Nanobody variants against an MpsC domain-containing protein

The target was the Na+-translocating membrane potential-generating system MpsC domain-containing protein from Bacillaceae.

Target sequence, possibly a single domain: MWEKQFESEKWIKQQIAQLYNRVNQEMYEVGVKTLKVELLQNKCIIFAEHKRVPALRALEQGNRALAEQVDAALVDEFKKRLHHLLVKELELPVRTVLKDFDPASGAASTVIYLNEKER

Starting nanobody, numbered sequentially along the chain: QVQLQESGGGLVQPGGSLRLSCAASGFTFSSINMYWVRQAPEKGLEWVSTITAKGSNTYYKDSVKGRFTVSRDNAKNTLYLQMNSLKPEDAAQYYCARVRFPPGSFRFELYRGQGTQVTVSS

Predicted starting complex, target first:
Amino acid sequence: MWEKQFESEKWIKQQIAQLYNRVNQEMYEVGVKTLKVELLQNKCIIFAEHKRVPALRALEQGNRALAEQVDAALVDEFKKRLHHLLVKELELPVRTVLKDFDPASGAASTVIYLNEKER
Amino acid sequence: QVQLQESGGGLVQPGGSLRLSCAASGFTFSSINMYWVRQAPEKGLEWVSTITAKGSNTYYKDSVKGRFTVSRDNAKNTLYLQMNSLKPEDAAQYYCARVRFPPGSFRFELYRGQGTQVTVSS
């Protein structure tokens, strides 16, 4: 018999945070300053503060348009990797992962949507 | 029919070791992640450890890292938990479990066996 668990929120938040940090380390090789995972019914919101990759900071000063294109491409790749790990390692029924990053402040947000029950 | 049967619990002194086993049947054991959870009297169920289907990744509650090791033998449909340096706070009924996430929910559900008791006395 399947049983509901009250402490599943703490466990799942910890697992999601670990996967986020793994993707971040693989892609940027710089640390995340802060990371907070919040669960809102069928969505998960991740708030993070990142260090700016030094090469991209330099590019931003000389060619802002190109830096923005690179940032967008990296965000897209991050979303793909995180989605894959959430499904593969946690077996979460992920519908989509949304993400945005503000390089000026270092703030990032990520939203994970779960699939709804099929009718 | 899905069955999970834990064994290997017992009474040990602080600092002692135990190895728990979980025999699984009625499902494709090698295709799913497995979990160890525990429950002390009058307390909620607490996550202890996770191992992925292939055994390639393991995860632990902070308070047991470095003392507990989860492993699996997919040929024998068996899950293990090696517990070293046991402390009084580790005393609990230990369960192996499967989890699932109902559609649209991060609140997972457990399927677990009957459990095996671990007692640590000074």

All structures and binding outcomes here were computed, with no measurements behind them.

1. R100E. The affinity prediction showed no real departure from the starting design, which remained the running best. In the nanobody's CDR3, R100 had rested against target W2, while the glutamate could not be placed reliably. This suggested that the arginine's contact was not essential.

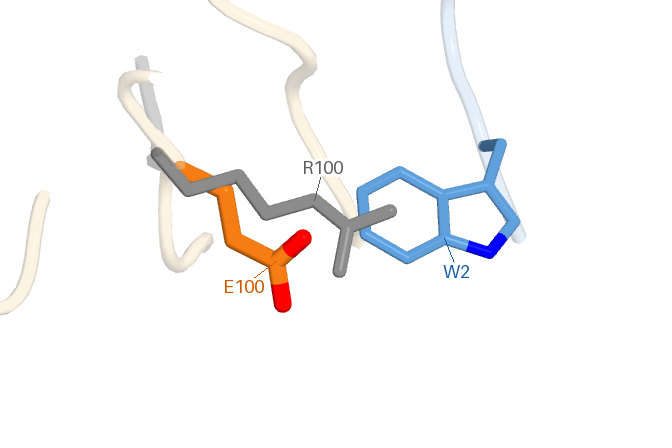
R100E near target W2, with the old side chain in gray, the new one in orange and the target in blue. Only one of the repeated predictions is pictured each time, with dashes for its possible hydrogen bonds; some don't hold up in repeat predictions, and the text doesn't count them.

2. Given Y59H, the model expected improved binding, and the mutation was kept. The CDR2 tyrosine had hydrogen-bonded to target R22 and E89; histidine kept only the bond to E89 and lay against that residue. Nanobody F108 also gained a backbone hydrogen bond with target Q5. The smaller polar ring may have fitted better beside E89, despite having fewer partners.

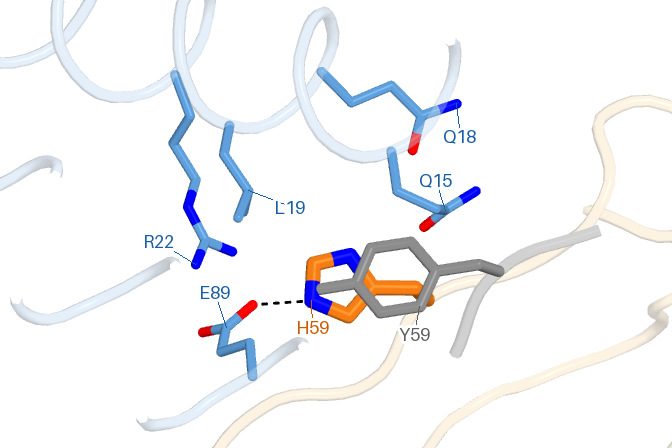
Y59H with target Q15, Q18, L19, R22 and E89.

3. The N57S/Y111L design, set against the running best, was a stronger predicted binder, and both mutations were carried forward. In CDR2, serine preserved the asparagine's hydrogen bond to target E89 without its packing. In CDR3, leucine covered target M1 and W2 as tyrosine had. The contacts did not explain the gain, and neither mutation was tested alone.

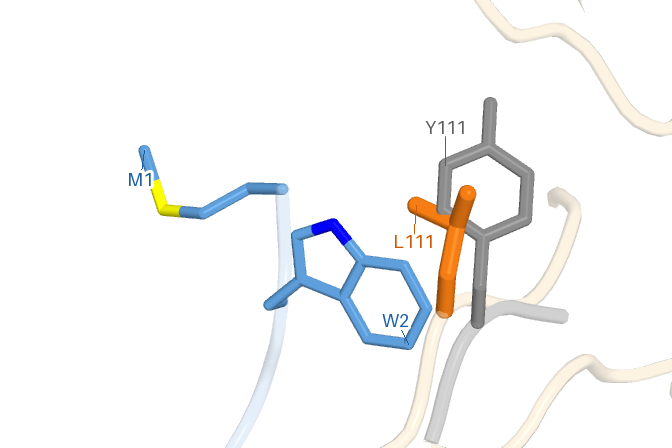
Y111L beside target M1 and W2.

4. For R100H/P103Y, the model expected binding to fall, so the pair was dropped. H100 lost the contact with target W2. Nearby in CDR3, proline had nestled against target E116, K117 and E118, but tyrosine only grazed K117. The backbone bond from nanobody G104 to target N115 also went, as did the salt bridge from R107 to target E9 and the contact of F101 with target E91. Proline's rigidity may have shaped the loop, though its effect was not isolated.

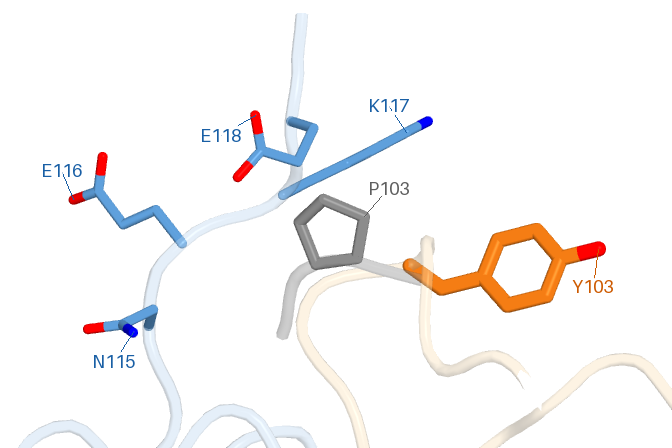
P103Y with target N115, E116, K117 and E118.

5. H59Y. Predicted affinity declined from the running best, and histidine stayed. Restoring tyrosine added a hydrogen bond to target R22 and packing against R22 and E89, while preserving the bond to E89. As in design 2, the residue with more contacts was the less favored one.

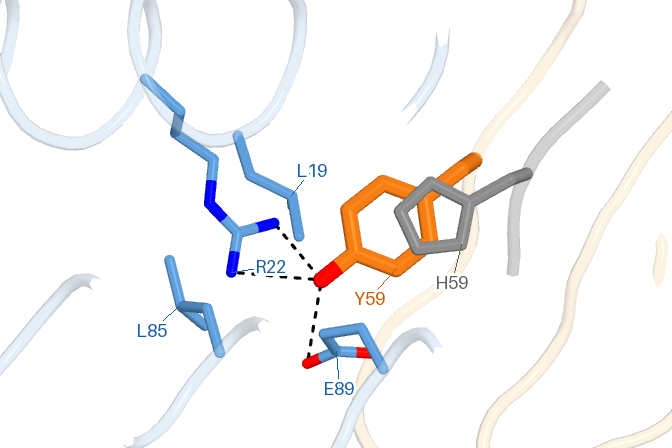
H59Y among target L19, R22, L85 and E89.

6. With K54D, the model expected better binding, and this became the running best. The CDR2 lysine had no lasting partner, whereas aspartate formed a salt bridge with target K88. Nanobody S56 gained a hydrogen bond to K88 as well. Reversing the charge probably turned repulsion between two lysines into an attraction that steadied the loop.

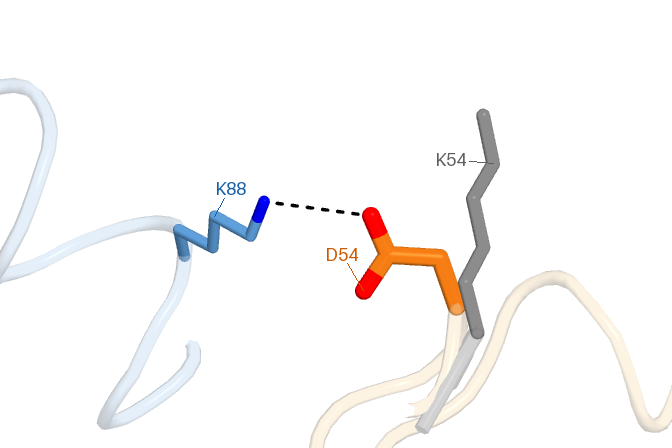
K54D and target K88.

7. The T52G design was predicted to bind more weakly than the running best and was set aside. Threonine had packed against target E89, and glycine made no stable contact. Nanobody D54 and S56 both lost their hold on target K88, suggesting that a flexible glycine left CDR2 less well organized.

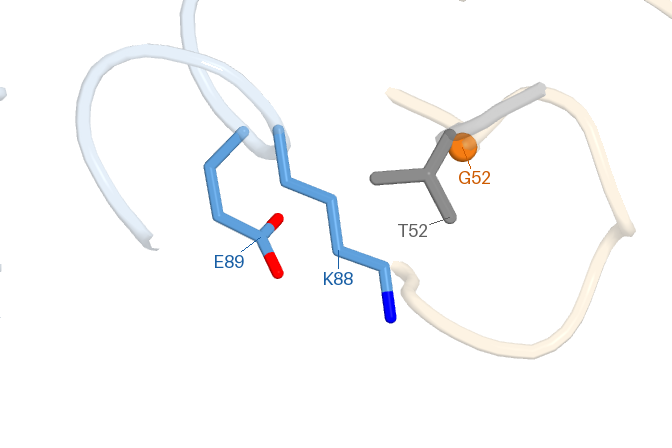
T52G near target K88 and E89.

8. For R100Y/F106I, binding was expected to fall, and neither mutation was kept. Y100 gave up target W2 and only brushed E118. In CDR3, F106 had filled a largely hydrophobic pocket formed by target I12, I16, L39, N42, K43, C44, L92 and L114. Of these, isoleucine reached only L39, L92 and L114, though it added a backbone bond to Q41. Other nanobody residues gained packing on target F6 but lost it on W2, I12 and E116. An underfilled pocket was a plausible cause, although R100Y could have contributed.

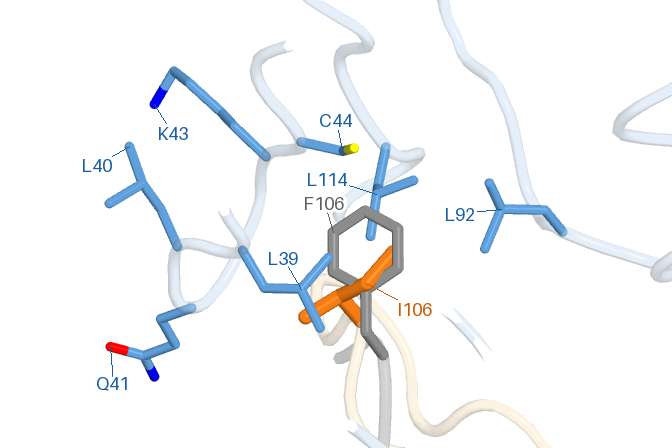
F106I with target L39, Q41, K43, C44, L92 and L114.

9. I32N/N33Y. Computed affinity dropped far below the running best, and the pair was rejected. In CDR1, I32 had only skimmed target E91, but N33 had hydrogen-bonded to the backbone of target K88 and E89 and, through its own backbone, to E91. Neither replacement could be positioned with confidence. Losing the asparagine's bonds seemed the likelier cause, but that reading was tentative.

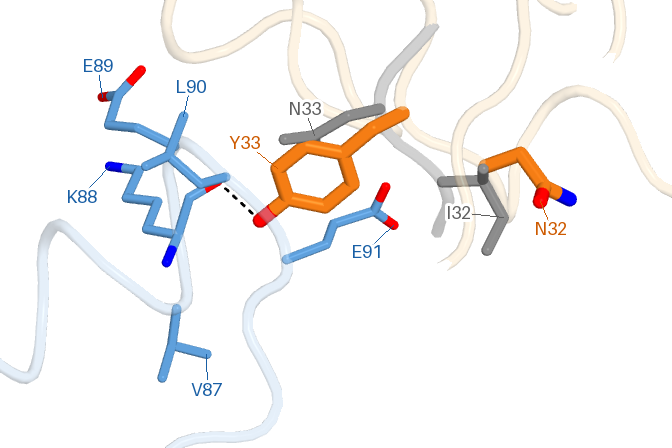
I32N/N33Y alongside target residues V87 to E91.

10. Given H59Y again, now in the presence of D54, the model expected greatly diminished binding, so H59 was retained. Tyrosine once more bonded to target R22 as well as E89, and nanobody F101 lost contact with target E91. The direction matched design 5, but the contacts did not account for the larger penalty.

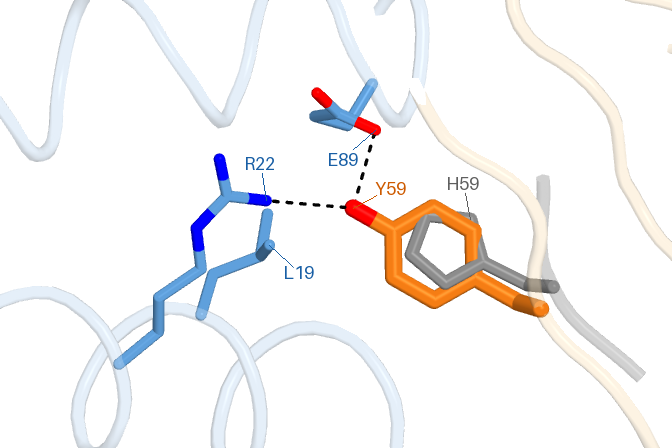
H59Y beside target L19, R22 and E89.

11. The F108P/L111Y design was a stronger predicted binder than the running best and replaced it. In CDR3, F108 had touched target Q5, S8 and W11, with a backbone bond to Q5. Proline, which has no backbone NH, lacked that bond and packed against F6 and W11. Nanobody W47 and L110 also gained contact with target F6, while the restored Y111 still covered M1 and W2. Nanobody F101, F106 and R107 lost their respective contacts with target E91, I12 and E9. Burying F6 may have outweighed these losses, but the two mutations' contributions were not separated.

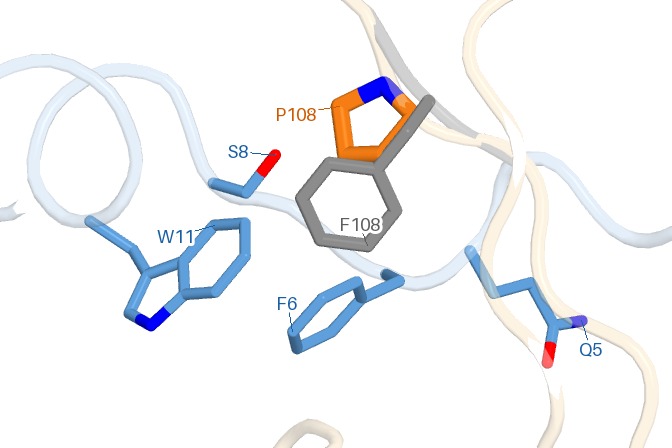
F108P with target Q5, F6, S8 and W11.

12. For G104R/Y111I, the model expected binding to fall sharply, and the running best stood. In CDR3, R104 kept the backbone bond to target N115, packed against N42 and E116, and formed a salt bridge with E116, which nanobody P103 no longer touched. I111 still met target M1 and W2. These contacts offered little explanation; the loop may have needed glycine's backbone freedom, or a beta-branched residue may have suited position 111 poorly.

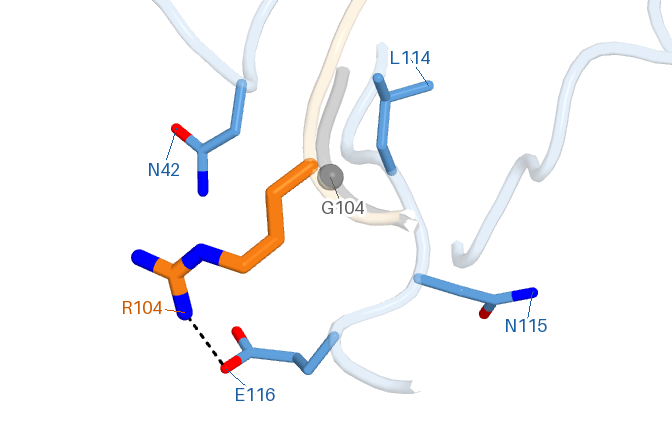
G104R near target N42, L114, N115 and E116.

13. F101L/E109L. The affinity prediction was a steep decline from the running best, and both CDR3 mutations were discarded. F101 had spanned target I12, L92 and P93, whereas leucine reached only L92, with nanobody F106 picking up I12. L109 touched target W2 and K4 as glutamate had. Either the lost aromatic surface or the lost negative charge near K4 could have mattered.

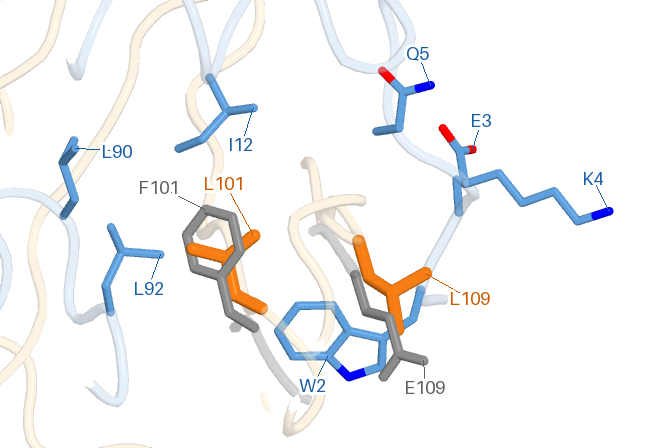
F101L/E109L with target W2, K4, I12, L90 and L92.

14. Given F106W, the model expected diminished binding, so phenylalanine stayed. Tryptophan kept the pocket contacts, reached target I112 and hydrogen-bonded to the backbone of Q41 and K43. However, nanobody F101 lost contact with target P93. The larger ring may have crowded the pocket and shifted the rest of CDR3.

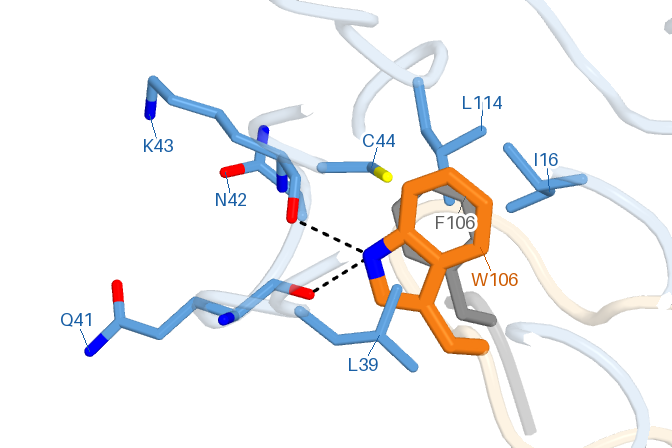
F106W among target I16, L39, Q41, N42, K43, C44 and L114.

15. The F101L/P108I design, compared with the running best, was a far weaker predicted binder and was not kept. L101 again reached only target L92. I108 retained target W11 but traded F6 for packing and a backbone hydrogen bond with S8. Nanobody P103 lost target E116 and E118, and F106 exchanged target I16 for I12. The large drop in both F101L designs pointed to a need for that ring, though the mutation was never tested alone.

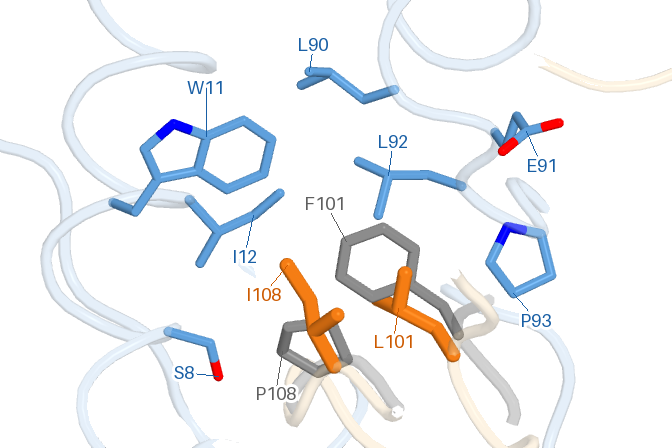
F101L/P108I with target S8, W11, I12, L92 and P93.

16. For N33K, the model expected binding to fall steeply, and asparagine was retained. Lysine hydrogen-bonded to target Q15 in place of the network with K88, E89 and E91. Nanobody D54 and S56 also let go of target K88. The long, positive side chain probably could not reproduce asparagine's close backbone bonds and disturbed neighboring CDR2.

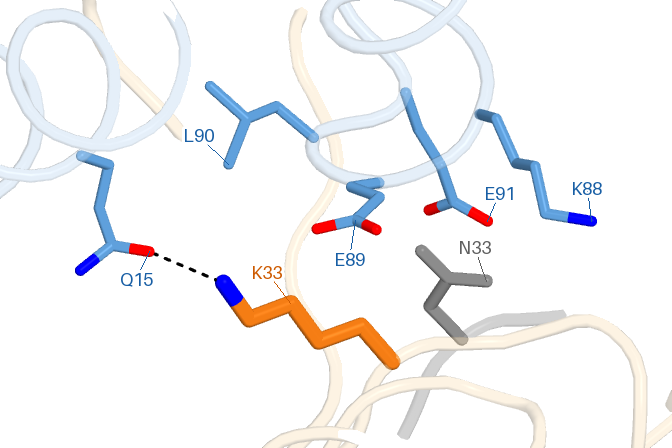
N33K with target Q15, K88, E89, L90 and E91.

The best overall was design 11, predicted to bind far better than the start and with a confidently modelled interface. It carried K54D/N57S/Y59H/F108P, position 111 having returned to tyrosine.

Final sequence: QVQLQESGGGLVQPGGSLRLSCAASGFTFSSINMYWVRQAPEKGLEWVSTITADGSSTHYKDSVKGRFTVSRDNAKNTLYLQMNSLKPEDAAQYYCARVRFPPGSFRPELYRGQGTQVTVSS

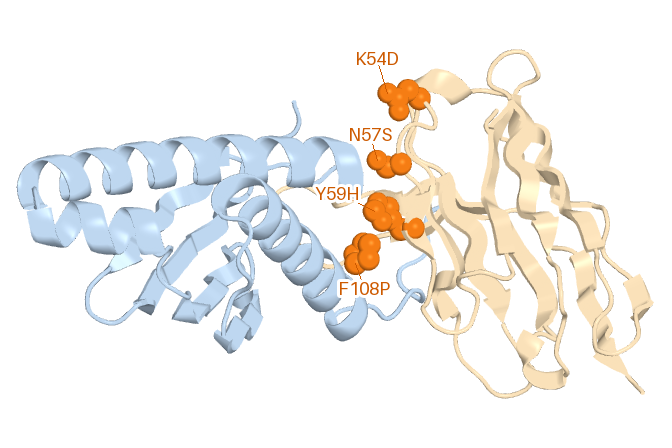
The final complex, with the target in pale blue, the nanobody in pale orange and side chains that differ from the start as orange spheres.

Around target K88 to E91, the predictions favored compact polar residues on the nanobody: asparagine at 33 to bond with the backbone, threonine at 52, aspartate at 54 opposite K88, and histidine at 59 beside E89. Serines at 56 and 57 completed that network.

On the hydrophobic surfaces, they favored phenylalanine at 106 for the pocket around target L39 and L114. With support only from paired mutations, they also favored phenylalanine at 101, proline and glycine at 103 and 104 along target N115 to E118, and proline at 108 against target F6 and W11.

The predictions argued against long or bulky residues at 33, glycine at 52, lysine at 54, tyrosine at 59, a smaller side chain at 101 and resizing the one at 106. Fit appeared to matter more than added contacts, since several designs gained hydrogen bonds or a salt bridge and still lost predicted affinity.